The binder covers a face of an ISAs1 family transposase from Cyanophyceae that is built mostly of β-strands, with aromatic and aliphatic side chains lying among polar and basic ones. Every structure and binding effect described here comes from computation, and none is a laboratory measurement.

Target sequence: MVKSGNDYLAALKGNQPNLFKDVQKNFKPEFTFKQINKGHGRIEKRHVSICQNLDSIRPWPGLTTLIQVKSERQVFTHNVIEVTTETRYYISSLS

Starting design, a 64-residue minibinder: QEDDITYEGAREALDAFKRRAENSGIDVEDILEAAEKLLEEAKNNPGLFRTLLTILKVMLAESQ

Computed backbone of the complex, before any changes:
């Protein structure tokens, strides 16, 4: 019983592979918060997106909200710019 | 659907986030500036109060 006075926010990883696949495939951003940090030879961009449309997501206890964090990191070294990107997902009962 | 999140509730959450960041020595100034602007925008769109709270919790999790 996740919502009986206990809320959660949890990173969604490969330990829930079917739910993870549902979210990766069906995430539709409804609101996106963008943040950029610059300094010390690097640029970090982060997009935090919220989705509360669960139509194609298997039922899960207490689940109301899907969160996607897309990060882009540009590191400036000597004569090279290195760019890495990462996408992480969270599930939450917070609505 | 219920909007049980108020400006005062969102302000308290943001203030708590600020104190936690200061106590941890983590530089989150750009995040806080963006969150303050979102809180001001939420005065005209109350649905954004709940969104702000979720974003702050995510940003804390990302900083751990």
């Amino acid at each position: 019983m996740v919502k009986s006075g206990n809320d959660y926010l949890a990173a969604l990883k490969g330990n829930q592979p079917n739910l993870f696949k549902d979210v990766q495939k069906n995430f539709k951003p409804e609101f996106t918060f963008k943040q950029i940090n610059k300094g010390h030879g690097r640029i970090e961009k982060r997009h935090v997106s919220i989705c509360q449309n669960l139509d194609s997501i298997r039922p899960w206890p207490g689940l109301t909200t899907l969160i996607q964090v897309k990060s882009e990191r540009q590191v400036f070294t000597h004569n090279v710019i290195e760019v890495t990107t990462e996408t992480r997902y969270y599930i939450s009962s917070l609505s | 659907q219920e909007d049980d999140i108020t400006y005062e509730g969102a302000r308290e959450a943001l203030d708590a986030f600020k104190r936690r960041a200061e106590n941890s020595g983590i530089d989150v100034e750009d995040i806080l500036e963006a969150a303050e602007k979102l809180l001001e925008e939420a005065k005209n769109n109350p649905g954004l109060f709940r969104t702000l709270l979720t974003i702050l919790k995510v940003m804390l999790a990302e900083s751990q």

Binder helix 2 lies along target F31, F33 and Q35, while helix 3 runs from target F31 and S95 across I67 to Y90 and R88. Each round mutates the incumbent, the best design so far.

## Round 1: position 55

I55→V gives a poorer predicted binder. In helix 3, binder I55 rests against target F31 and F33. Valine is just one carbon shorter, yet the variant cannot be placed on the target with confidence. The longer side chain may be needed to reach the rings, though that is only an inference. The starting design remains the incumbent.

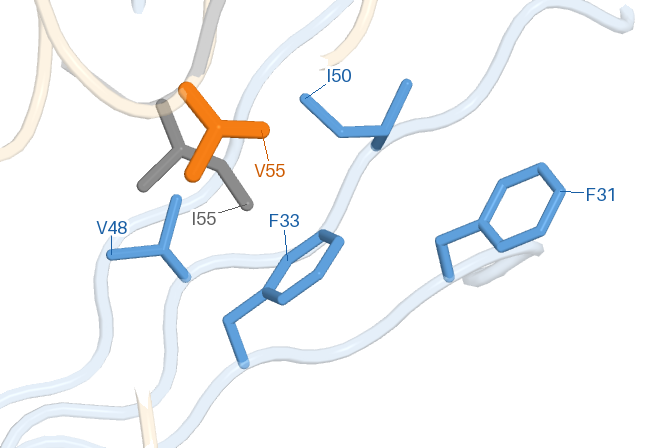
I55→V near target F31, F33, V48 and I50, with the old side chain gray, the new one orange and target residues blue. Here and below, any dashes link polar atoms that lie close in one sampled model; the text counts only contacts that most of the models share.

## Round 2: positions 26 and 54

I26→Y/T54→I is far superior by the score. Binder T54 in helix 3 packs against target I67, whereas isoleucine also reaches I50 and L94. Trading a hydroxyl for hydrocarbon suits these aliphatic neighbours. In the binder's loop, I26 has no lasting target contact and tyrosine only grazes target R46. Elsewhere, binder D30 picks up target I36. Position 54 looks the likelier cause, but neither mutation is tested alone. Both pass into the new incumbent.

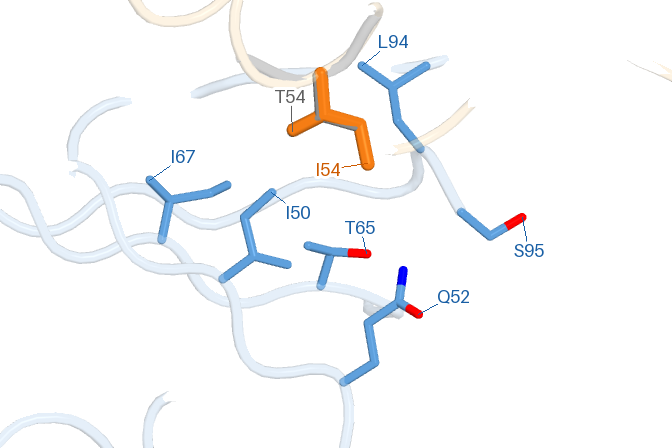
T54→I among target I50, Q52, T65, I67, L94 and S95.

## Round 3: positions 35 and 62

A35→I/E62→W makes a much poorer predicted binder. Binder A35 only brushes target F33, but E62 forms a salt bridge with target R88, hydrogen-bonds to Y90 and packs against V69 and Y90. Tryptophan gives up that negative charge and adds considerable bulk. The variant has no reliable placement, and the blame cannot be divided between the mutations.

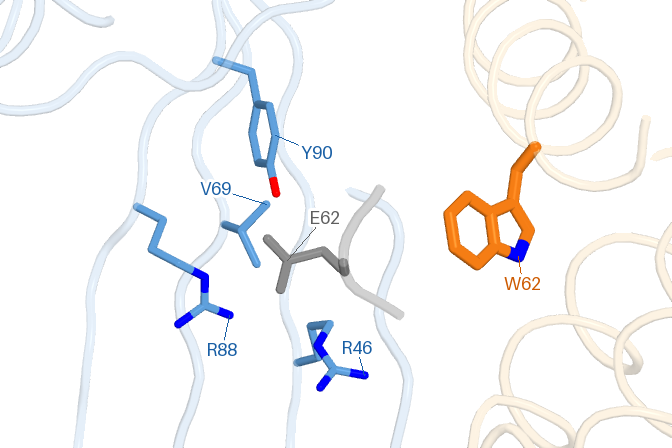
E62→W near target R46, V69, R88 and Y90, with the variant laid onto the earlier design's pose.

## Round 4: positions 30 and 34

By the score, D30→S/A34→L is far inferior. Binder D30 lies against target I36 and N37; serine instead hydrogen-bonds to Q35. Leucine keeps the contact that A34 makes with target F33. Around them, binder L38 moves from target F31 to F33, binder I31 loses target Q35, and binder A61 loses target Y90. Leucine may be wedging helix 2 out of position, although the serine could contribute too.

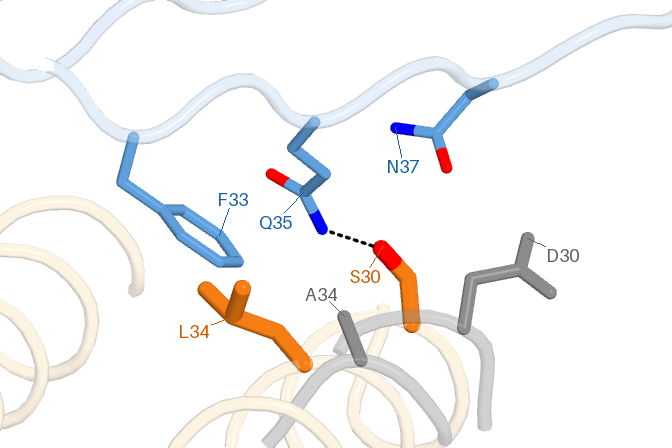
D30→S/A34→L near target F33, Q35 and N37, with the old binder laid onto the new pose.

## Round 5: position 31

I31→F alone yields a far poorer predicted binder. The binder's isoleucine packs against target Q35, and the phenylalanine turns to target F33 instead. Pairing aromatic rings sounds attractive, but F33 already has binder A34 and I55 against it, and another ring may crowd them.

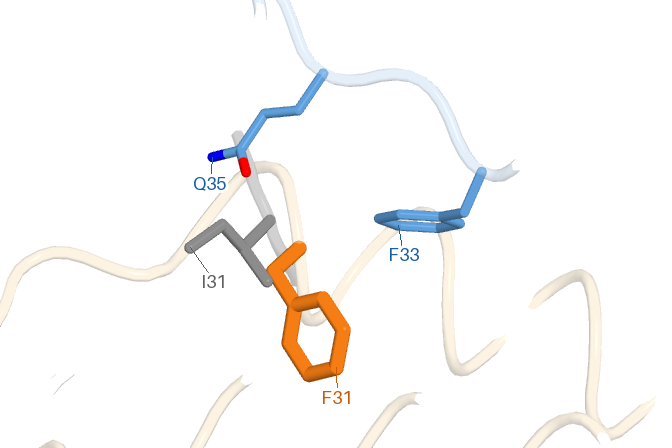
I31→F beside target F33 and Q35.

## Round 6: position 33

The E33→K variant is inferior by the score. Neither side chain at this helix 2 position holds a contact with the target. Even so, binder D30 and I31 lose target I36 and Q35, respectively, while binder L38 gains target F33. Direct contacts do not explain the result; reversing the charge near a strand carrying target K34 and K38 might be unfavourable at longer range.

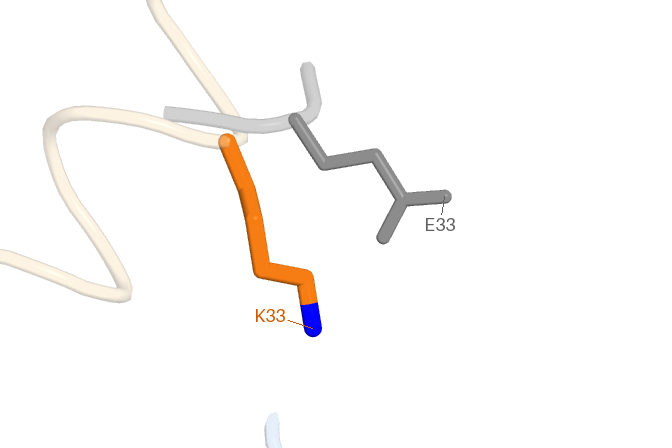
E33→K on the binder, with no target residue close enough to draw.

## Round 7: position 35

On its own, A35→I is a much poorer predicted binder. Like alanine, isoleucine only skims target F33. Binder L38 shifts from target F31 to F33, and binder D30 loses target I36. A β-branched side chain is awkward in a helix and may disturb how helix 2 sits. This mutation could account for much of the loss in round 3, leaving the separate cost of E62→W unknown.

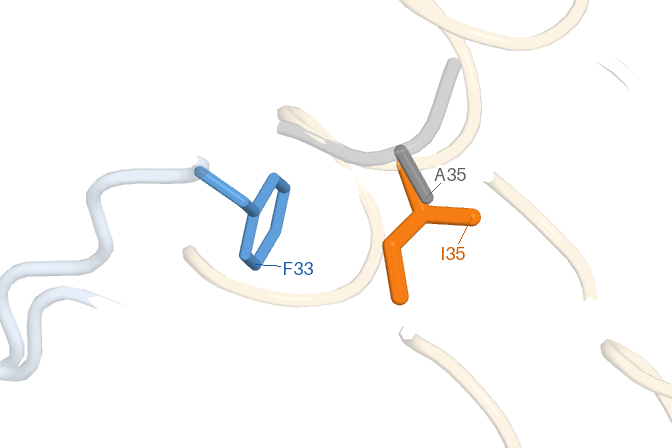
A35→I beside target F33.

## Round 8: position 48

With L48→K, the design is inferior by the score. Binder L48 in helix 3 covers target F31, whereas lysine finds no stable partner. Binder L38 also leaves that ring for target F33, and binder D30 and I31 lose target I36 and Q35. Target F31 seems to favour a nonpolar cover over a flexible, charged one.

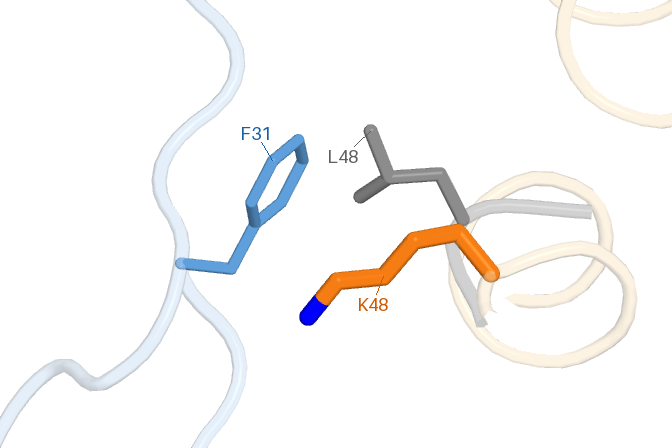
L48→K beside target F31.

## Round 9: position 34

A34→R produces a far poorer predicted binder. Arginine still packs against target F33, and binder L38 joins it there. Binder D30 exchanges its packing against target I36 and N37 for a hydrogen bond to the I36 backbone. Together with the leucine in round 4, this suggests that position 34 needs to stay small so that helix 2 can lie close to the strand.

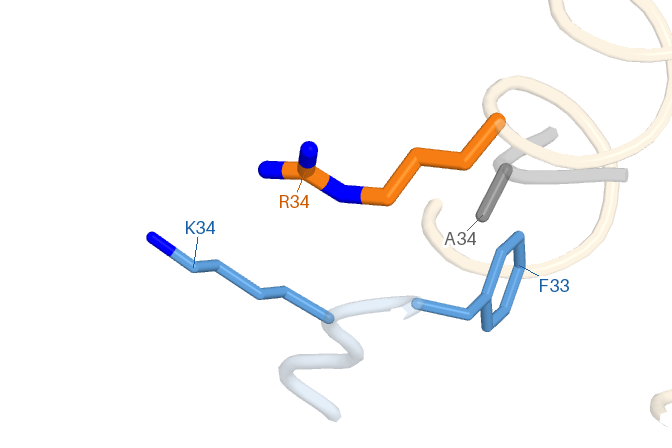
A34→R near target F33 and K34.

## Round 10: positions 27 and 61

D27→K/A61→S is an about equally good predicted binder. Binder D27, in a loop, has only a glancing contact with target N37, and lysine keeps none. Serine rests on target Y90 just as alanine does. A peripheral charge change and a small polar replacement appear tolerable together, but neither is carried forward.

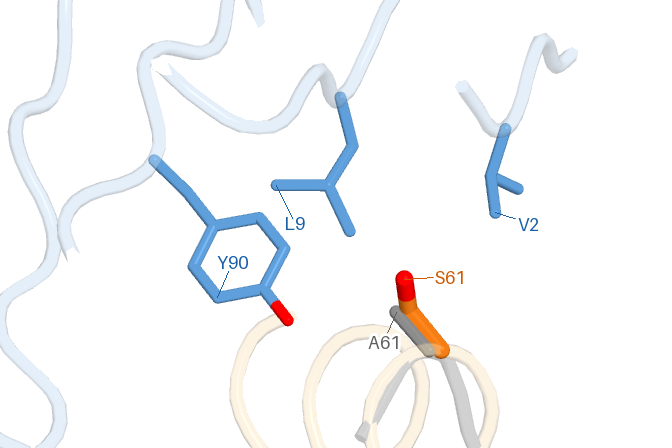
A61→S near target V2, L9 and Y90.

## Round 11: positions 31 and 55

The pair I31→F/I55→T is far inferior by the score. In the incumbent, binder I31 meets target Q35, and binder I55 nestles among target F33, V48 and I50. The variant has no trustworthy pose from which to read new contacts. Threonine is shorter and more polar, presumably a poor match for that hydrophobic site, but I31→F is already very costly alone.

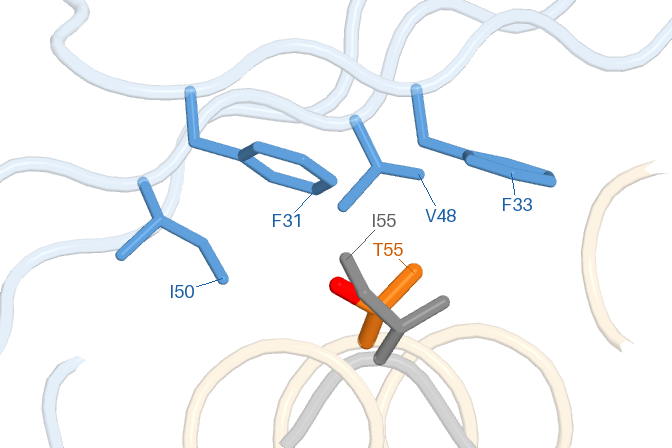
I55→T near target F31, F33, V48 and I50.

## Round 12: position 57

K57→E gives a better predicted binder. Lysine and glutamate both pack against target L94, and the glutamate makes no salt bridge. Elsewhere, binder D30 gains a hydrogen bond to target N37 while losing I36, binder L38 adds target F33, and binder I54 adds target S95. The local contact does not explain the gain, though a more acidic binder may suit this rather basic target. K57→E joins the incumbent.

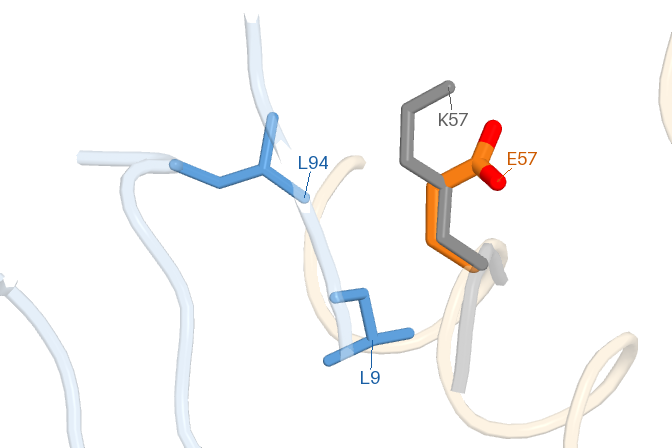
K57→E near target L9 and L94.

## Round 13: position 35

By the score, A35→E is far inferior. Glutamate gives up even alanine's light touch on target F33. Binder D30 loses its packing and hydrogen bond with target N37, and binder L38 loses target F31. A carboxylate is probably ill suited to this spot beside an aromatic ring, so added negative charge does not help everywhere.

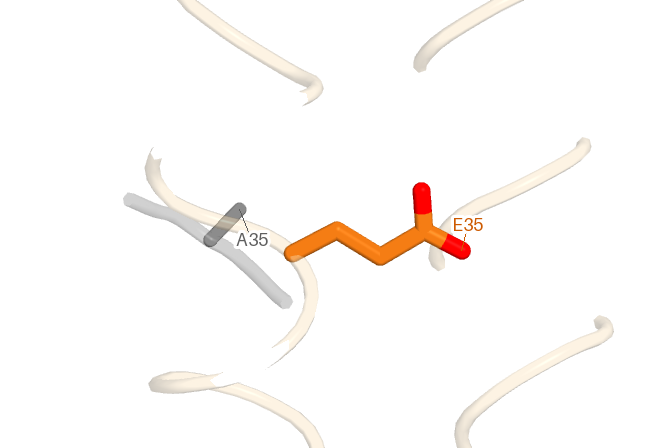
A35→E with the old binder laid onto the new pose and no target residue close enough to draw.

## Round 14: positions 48 and 61

L48→M/A61→K is a poorer predicted binder. Methionine preserves leucine's contact with target F31, and lysine reaches target L9 as well as alanine's partner, Y90. Binder R50, I55 and V58 gain target S95, F31 and Y90, respectively, but binder I31, T51 and E57 lose target Q35, F31 and L94. Helix 3 seems to reseat itself, and either mutation could be responsible.

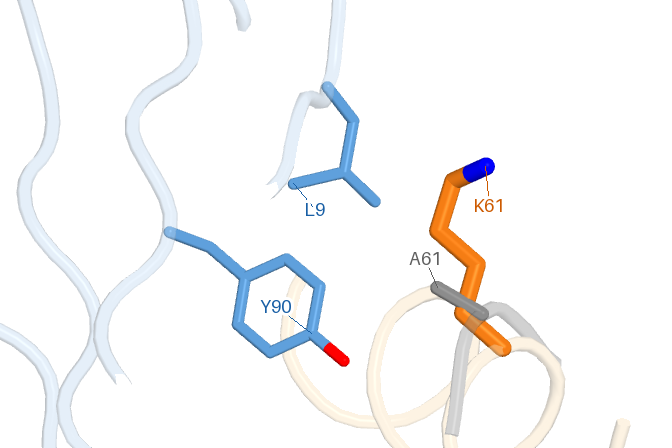
A61→K beside target L9 and Y90.

## Round 15: positions 59 and 61

M59→L/A61→K comes out inferior by the score. Binder M59 lies along target R46, while leucine packs against F33 instead. Lysine again spans target L9 and Y90. Binder R50, T51 and L52 gain target S95, I50 and F31, respectively, as binder I31, L38 and E57 lose target Q35, F31 and L94. The lysine shared with round 14 is suspect, perhaps for its length or charge, but is never isolated.

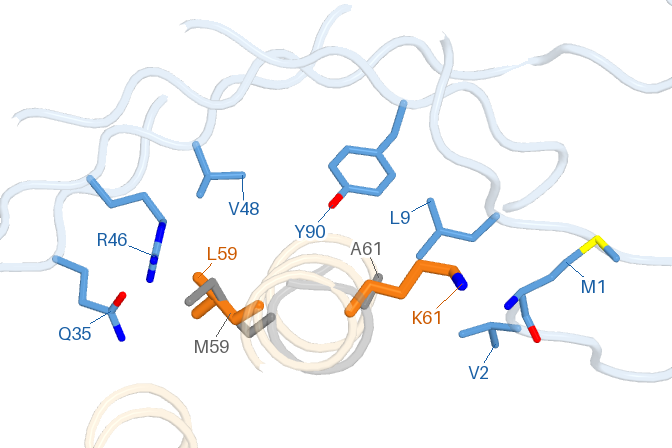
M59→L/A61→K near target M1, V2, L9, Q35, R46, V48 and Y90.

## Round 16: position 35

A35→L is roughly level with the incumbent by the score. Leucine turns alanine's marginal contact with target F33 into real packing, but binder L38 loses that ring. Binder D30 also loses its hydrogen bond to target N37, while the backbone of binder D27 gains one. These exchanges may cancel, and the mutation is not kept. Since leucine is tolerated, the trouble with isoleucine and glutamate here is more likely branching and charge than size.

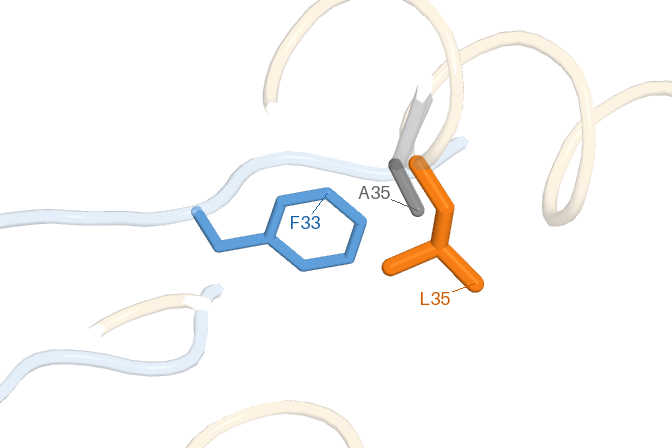
A35→L beside target F33.

## The final design and the target's preferences

The best design is that of round 12, carrying I26→Y/T54→I/K57→E. It is a far better predicted binder than the start, and its interface is modelled with confidence.

Final sequence: QEDDITYEGAREALDAFKRRAENSGYDVEDILEAAEKLLEEAKNNPGLFRTLLIILEVMLAESQ

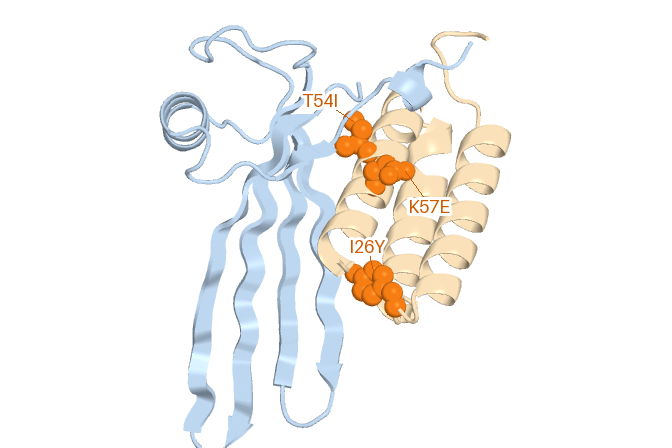
The final complex, with the target pale blue, the binder pale orange and side chains that differ from the start as orange spheres.

The predictions favour a closely fitted hydrophobic centre on helix 3: isoleucine at binder position 54 against target I50 and L94, isoleucine at 55 against target F33, V48 and I50, and leucine at 48 over target F31. Binder L38 and T51 also cover that ring, and binder V58 meets target L9, V48 and I67, though none of these is mutated.

Toward the end of helix 3, the favoured design keeps binder M59 along target R46 and a small residue at 61 against target Y90. Binder E62 forms salt bridges with target R46 and R88 and a hydrogen bond to Y90. At binder position 57, glutamate is preferred to lysine.

On helix 2, the predictions favour keeping binder D30 at target N37, binder I31 at target Q35 and a small alanine at 34 against target F33, with alanine or leucine at 35. They argue against a ring at binder position 31, bulk at 34, isoleucine or glutamate at 35, a shorter side chain at 55, and lysine at 33, 48 or possibly 61.